# Interface mutations in a minibinder against a Rhabditida C2 domain-containing protein

The starting design was a helical minibinder of 77 residues, modelled with its third and fourth helices and their connecting loop against a C2 domain-containing protein from Rhabditida.

Target sequence, possibly a single domain of the protein: MYLRILSGQHLPRPRGSTAKGNSTDPYVVVEIFGCPTDCTEERTRTVKNDGANPAFDESFQFEITVPEMALIRFLVLDDDFIDDDFIGQYTIPFECLKNGYRHVPLLNNEGEVLENCTLFVHVAVTNRYGGGVMNNFRS

Starting design: MDEVVEEFREMAREGFSKEEIYERAREVEKESDDLAKYLLNRIMILADSFGYPDEEFREYMLILLDGYEAYVEELSQ

Predicted structure:
């Protein structure tokens, strides 16, 4: 799979509507949870100057040999001196991820959808094996 | 091994919450072999990270269970 993490939209501050804290310095971790050889993670660089609407524009290549057993997680963290803070996440079965440009919704630690909070990504899955269909017949 | 799959399918069929399924997966994982541990860890990751409603979680869990069975069948070939 080729995955491009383009940007984030309306990323909230981690924990704390007391608000005036440090600026948000977000980065994205993409994790594959699958068979042992497929388990991997990649991260973007931290964006320092646009915390709520960061432009990441980084591309990754993942080799996934058993997509049937894989989850993909998009994890957004705030890069902090002490500890990185959680901003949001989205985790689905890898086979539920659709090709093309997508807005990935982000959820909080309670599993609630963060309003208007998304990642904008491009997905290209081209190396699927096992007799499945490379593309979806539903257009 | 397939005993684990059938237990979790039954929980999905009976409409268990993701919290209930998470706790059961954690218990079963402690006594499972390595392959079943991978499945159960994937279920726990999905339950911990997946949003509302529980209905969608159960649908995704069924996809993982089907994928696990397909993979196990390949290994036995």
């Amino acid at each position: 799979m080729y995955l491009r993490i383009l940007s984030g939209q309306h990323l909230p501050r981690p924990r704390g509507s007391t608000a005036k804290g440090n600026s948000t310095d977000p980065y994205v971790v993409v994790e594959i949870f699958g068979c042992p050889t497929d388990c991997t993670e990649e991260r973007t660089r931290t964006v320092k100057n646009d915390g709520a609407n960061p432009a990441f524009d980084e591309s990754f290549q993942f080799e996934i040999t058993v997509p049937e057993m894989a989850l993909i997680r998009f994890l957004v963290l705030d890069d902090d001196f002490i500890d990185d803070d959680f901003i949001g996440q989205y985790t689905i079965p890898f086979e539920c991820l659709k090709n093309g440009y997508r807005h990935v919704p982000l959820l909080n630690n309670e599993g609630e959808v963060l309003e208007n909070c998304t990642l904008f990504v491009h997905v290209a899955v081209t190396n699927r094996y096992g007799g499945g269909v490379m593309n979806n017949f539903r257009s | 091994m397939d005993e684990v799959v059938e237990e979790f399918r039954e929980m999905a069929r009976e409409g268990f919450s993701k919290e209930e399924i998470y706790e059961r997966a954690r218990e079963v994982e402690k006594e499972s072999d390595d392959l079943a541990k991978y499945l159960l860890n994937r279920i726990m990751i999905l339950a911990d990270s997946f949003g509302y409603p529980d209905e969608e979680f159960r649908e995704y869990m069924l996809i993982l269970l089907d994928g696990y069975e397909a993979y196990v069948e390949e290994l036995s070939q």

On binder helix 3, Y38 lay against target P36 and M69, while R42 hydrogen-bonded to the backbone of target F33 and G34. Binder R42, I45 and L46 together covered the target's hydrophobic strand residues F33 and L71. In the binder loop, S49 formed hydrogen bonds with target R73 and Q89. On helix 4, Y60, I63 and L64 gathered around target P93, and Y68 and Y71 reached target M69.

All structures and binding effects described here were computed, and none was measured. Each mutant was built on and compared with the best design so far, called the template.

## 1. L46D

L46D, in helix 3, ranked lower than the starting design. The leucine had rested on target L71, and with aspartate the binder could no longer be placed reliably. The likely cause was the cost of burying a carboxylate against a hydrophobic surface.

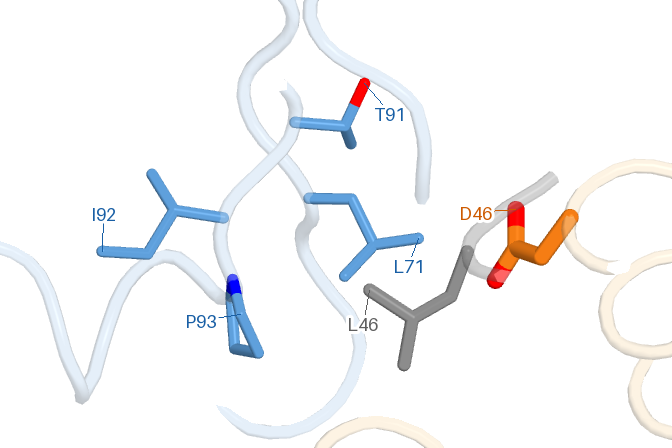
Binder L46D beside target L71, T91, I92 and P93, with the old side chain in gray, the new one in orange and target residues in blue. These views use one predicted model apiece and draw its polar contacts as dashes; only those that persist from model to model count as bonds in the text.

## 2. Y52M

The loop mutation Y52M came out ahead in the prediction and became the template. Tyrosine had only grazed target G111, whereas methionine lightly touched target Y90, T91 and L107. Binder F50 gained contact with target N109, although binder S49 lost its hydrogen bonds to target R73 and Q89, and binder L46 eased away from target L71. The flexible, nonpolar methionine may have let the loop settle more comfortably.

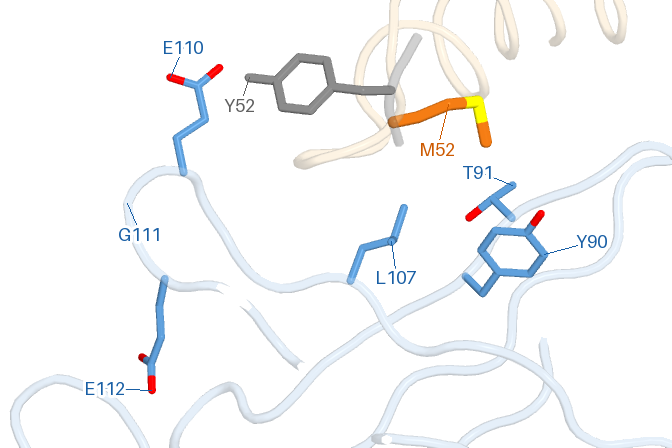
Binder Y52M with target Y90, T91, L107 and G111.

## 3. I63V

I63V, in helix 4, was predicted to strengthen binding and was carried forward. Valine sat against target P93 and C96, just as isoleucine had. The shorter side chain may have fitted this spot more easily, but the unchanged contacts did not explain the gain.

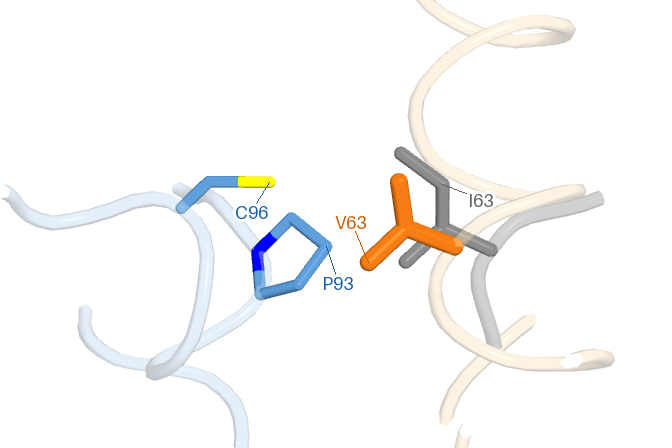
Binder I63V with target P93 and C96.

## 4. D54Y

The D54Y mutant came out behind in the prediction and was dropped. Neither residue at this helix 4 position kept up a contact with the target, and the only difference was a new contact between binder L64 and target M69. The interface offered no clear explanation. Aspartate often stabilizes the start of a helix, so the cost may have arisen within the binder.

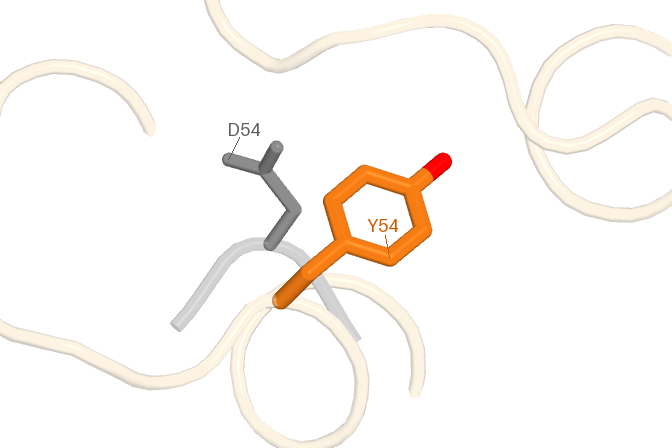
Binder D54Y, with no target residue near enough to be drawn.

## 5. G51I

With G51I in the loop, predicted binding was much weaker. Glycine had skimmed target L107 and N108, while isoleucine lay against target E110 and G111. Binder Y38 gained contacts with target G34 and C35, but binder R42 lost its hold on target F33, and binder L35 left target M69. A branched side chain may have distorted a turn that relied on glycine, with effects reaching along helix 3.

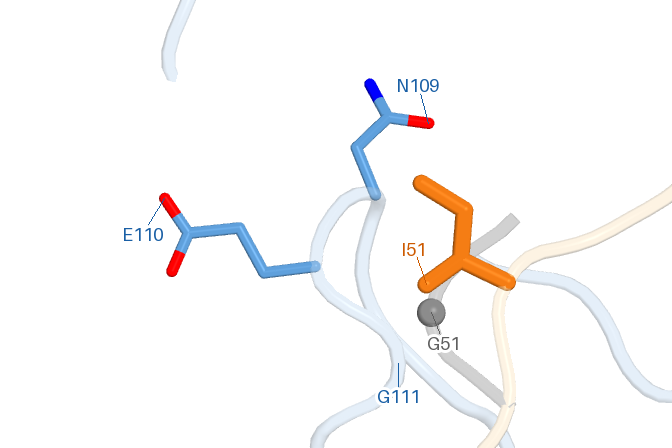
Binder G51I with target N109, E110 and G111, the old binder overlaid on the new pose.

## 6. I45R and F50K

Together, I45R and F50K ranked far lower than the template. Binder I45 had covered target F33 and L71, and binder F50 had leaned on target N109; the mutant had no dependable modelled position. Both mutations exchanged a hydrophobic side chain for a positive charge. Arginine seemed particularly ill suited to the nonpolar strand surface, but the effects could not be separated.

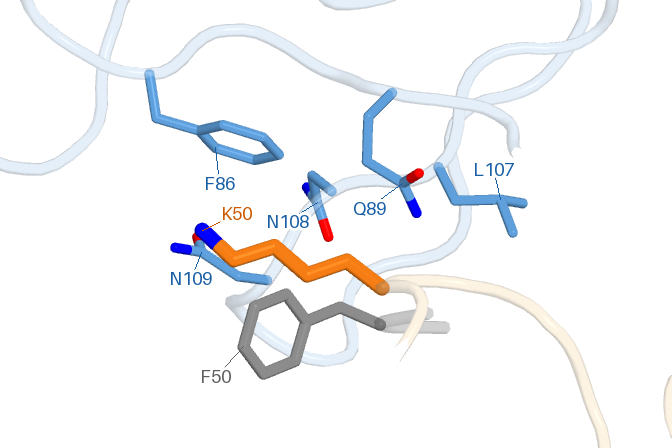
Binder F50K overlaid on the earlier pose, with target F86, Q89, L107, N108 and N109.

## 7. Y38F and R42L

Combining Y38F and R42L in helix 3 gave stronger predicted binding, and both entered the template. At position 38, contact moved from target P36 to G34, C35 and M69. Leucine at 42 gave up the arginine's hydrogen bonds to the target backbone, but stayed against target F33 and L71 and added M69. Elsewhere, the backbone of binder F50 gained a hydrogen bond to target Q89, and binder L35 lost contact with target M69. A more uniformly nonpolar helix face probably suited this patch, although neither mutation could be credited alone.

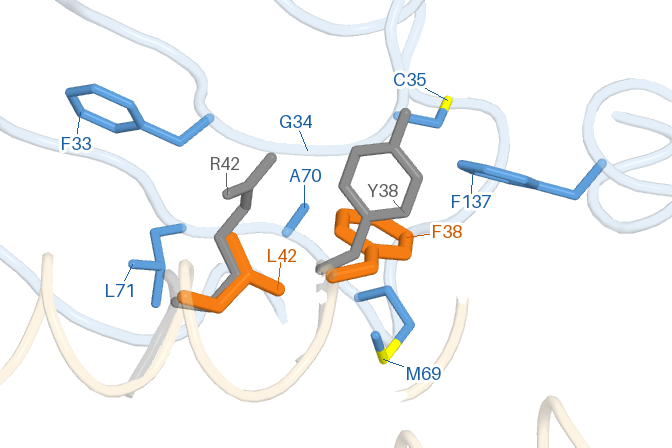
Binder Y38F and R42L with target F33, G34, C35, M69 and L71.

## 8. E56I

E56I, in helix 4, left predicted binding about the same and was not adopted. Glutamate had hydrogen-bonded to target Y90, which isoleucine only brushed. Binder V63 also lost contact with target P93, while binder L46 regained target L71 and binder S49 formed a hydrogen bond to target T91. These gains may have offset the losses.

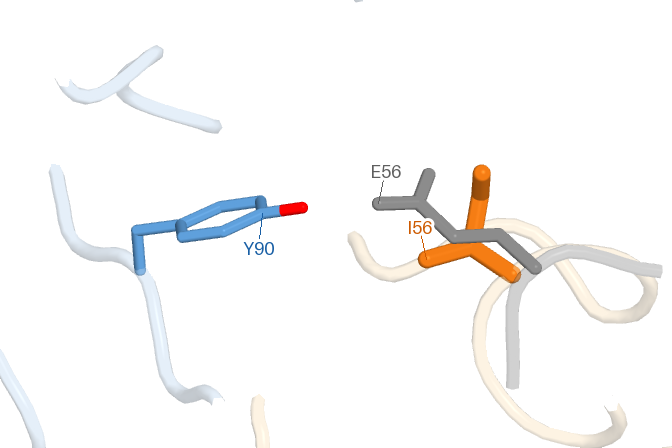
Binder E56I with target Y90.

## 9. Y60N

Y60N ranked about level with the template, which was retained. The helix 4 tyrosine had hydrogen-bonded to target Y90 and lain across target I92, P93 and C96, whereas asparagine kept only P93. The contacts did not explain why so much could be given up at no evident cost.

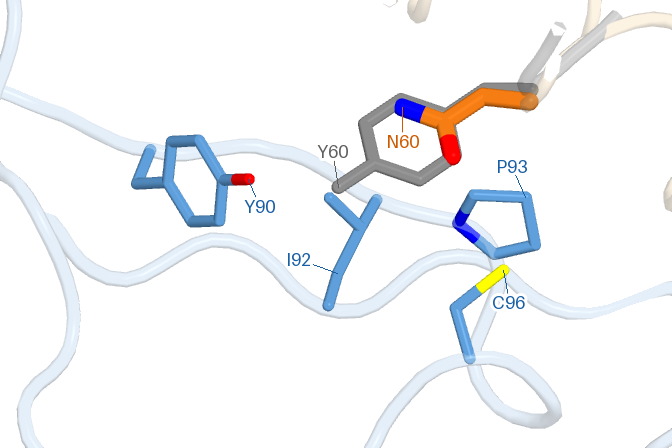
Binder Y60N with target Y90, I92, P93 and C96.

## 10. L42M and G67R

The mutant carrying L42M and G67R fell far behind in the prediction. Methionine kept target F33 and L71 but exchanged M69 for G34 and A70. On helix 4, where glycine had scarcely met target E68 and M69, arginine pressed against E68 and formed a salt bridge with target E95. The binder shifted, and its F50, E56 and Y60 lost their hydrogen bonds to target Q89 and Y90. That displacement probably outweighed the new contacts, but either mutation could have caused it.

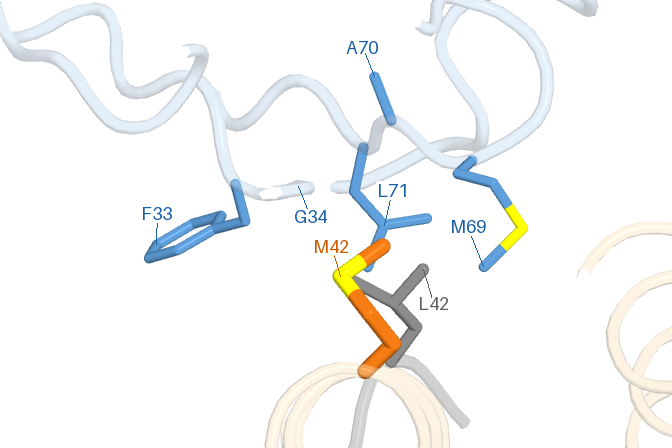
Binder L42M with target F33, G34, M69, A70 and L71.

## 11. L75F

L75F, near the end of helix 4, was predicted to weaken binding. Neither leucine nor phenylalanine made a lasting contact with the target, so the interface did not account for the result.

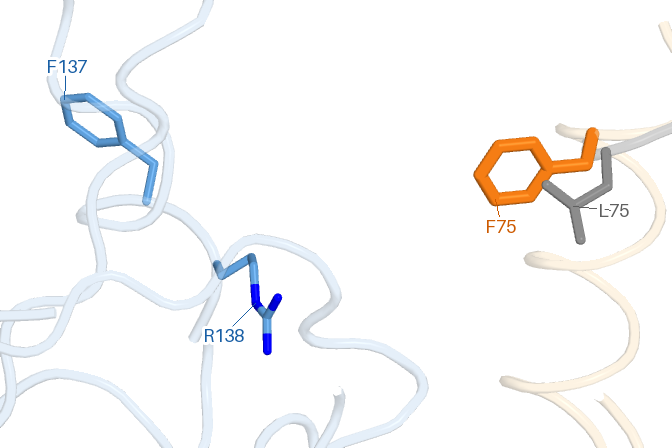
Binder L75F with target F137 and R138.

## 12. L42W

L42W ranked far lower, and leucine stayed in the template. Tryptophan retained the contacts with target F33, M69 and L71, added G34, and hydrogen-bonded to the M69 backbone. On helix 4, binder Y71 lost contact with target E68. The contacts alone did not explain so large a penalty; the indole ring may have been too bulky to fit without strain.

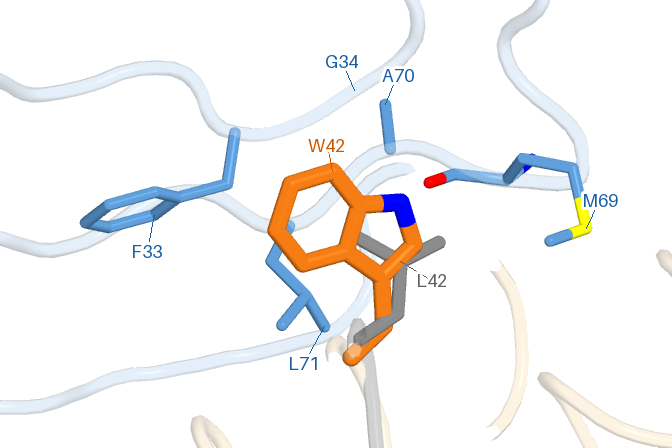
Binder L42W with target F33, G34, M69, A70 and L71.

## 13. L46Y

Predicted binding was much weaker with L46Y. In this template, the leucine made only glancing contact with target L71, T91, I92 and P93. Tyrosine pressed on L71 and P93, and the binder shifted, gaining contacts with target G34, P36 and M69 but losing its hydrogen bonds to target Q89 and Y90. Taken with L46D, this suggested a nonpolar space with room for leucine but little more.

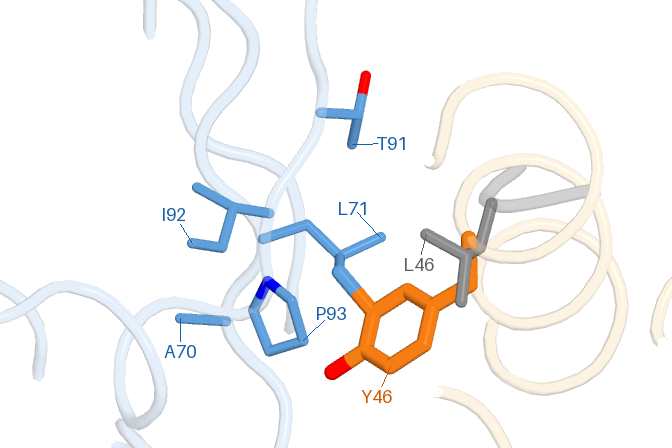
Binder L46Y with target A70, L71, T91, I92 and P93.

## 14. Y68V

Y68V, in helix 4, came out behind in the prediction. Valine still touched target M69, which binder L35 and L64 now reached as well. However, binder L64 and Y71 lost target P93 and E68, respectively, and the hydrogen bond from the binder F50 backbone to target Q89 disappeared. The larger tyrosine may have helped keep the helix seated.

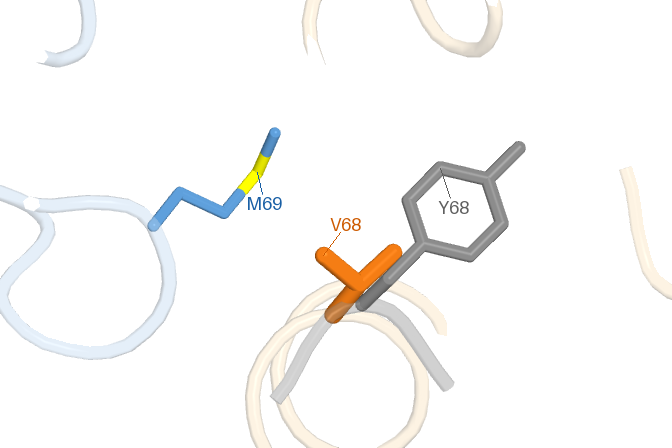
Binder Y68V with target M69.

## 15. L75M

L75M made no appreciable difference to the ranking and was not kept. Like leucine, methionine had no persistent contact with the target. The contrast with L75F hinted that a flexible chain was easier to accommodate here than an aromatic ring.

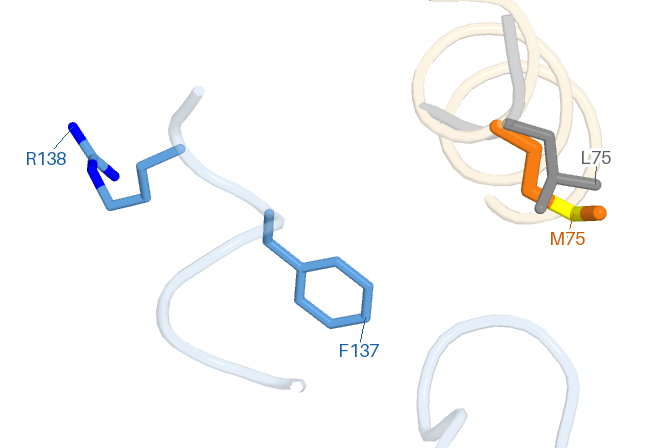
Binder L75M with target F137 and R138.

## 16. L64Q

The helix 4 mutation L64Q was predicted to weaken binding greatly. Leucine had bridged target L71 and P93, and with glutamine the placement of the binder became uncertain. Because the side chains are broadly similar in size, the loss probably came from putting a polar amide in the hydrophobic center of the interface.

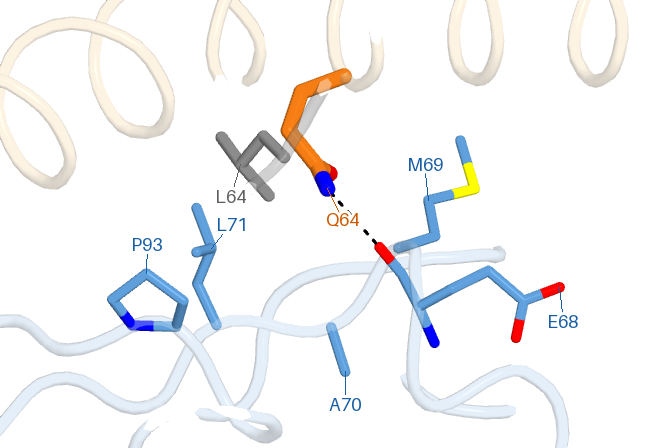
Binder L64Q with target M69, L71 and P93.

## 17. G51F

G51F came out far behind the template in the prediction. Phenylalanine lay against target L107 and G111, in place of the faint contacts of glycine with target L107 and N108. Binder F50 lost its hydrogen bond to target Q89, and binder V63 and Y71 parted from target P93 and E68, respectively. As with G51I, local gains accompanied distant losses, suggesting that the loop needed the small size or flexibility of glycine.

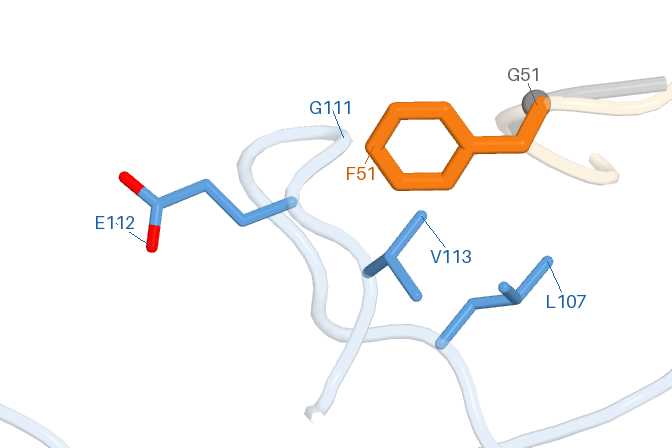
Binder G51F with target L107, G111, E112 and V113, the old binder overlaid on the new pose.

## 18. E74D

With E74D, predicted binding was essentially unchanged, and the template stood. Both side chains placed a negative charge from helix 4 near target E68, so any repulsion presumably remained.

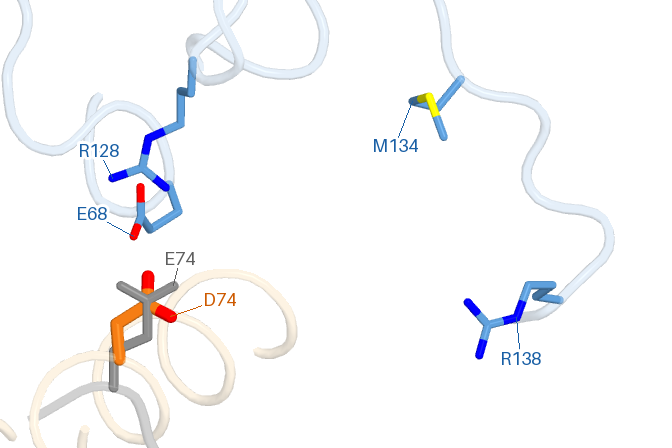
Binder E74D with target E68, R128, M134 and R138.

## Final design

The best design was mutant 7, which carried Y38F, R42L, Y52M and I63V. It ranked far higher than the starting design, and its interface was predicted with confidence.

Final sequence: MDEVVEEFREMAREGFSKEEIYERAREVEKESDDLAKFLLNLIMILADSFGMPDEEFREYMLVLLDGYEAYVEELSQ

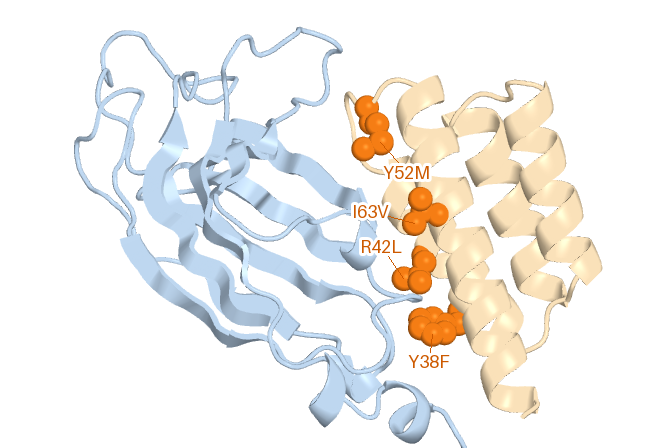
The final complex, with the target in pale blue, the binder in pale orange and side chains that differ from the start as orange spheres.

## What the predictions favored

The predictions favored a closely fitting hydrophobic face over target F33, M69, L71 and P93. Binder L42, I45 and L64 supplied medium-sized aliphatic side chains at its center, with L46 alongside. Around them, binder F38 met target G34 and C35, binder V63 met target P93 and C96, and the aromatic binder residues Y68 and Y71 covered target M69. Evidence for F38 and I45 came only from paired mutations, and Y71 was never varied. In the binder loop, glycine was preferred at 51 and methionine at 52.

Hydrogen bonds were a poorer guide. Those of binder R42 were given up in a higher-ranking mutant, and either binder E56 or Y60 could lose its bond to target Y90 with little predicted effect.

The changes to avoid were charged or polar side chains at binder positions 46 and 64, and probably 45, large aromatic rings at 42 and 46, and bulk at 51. Added contacts did not ensure stronger predicted binding: the favored side chains covered the target's nonpolar patch while leaving the rest of the binder seated.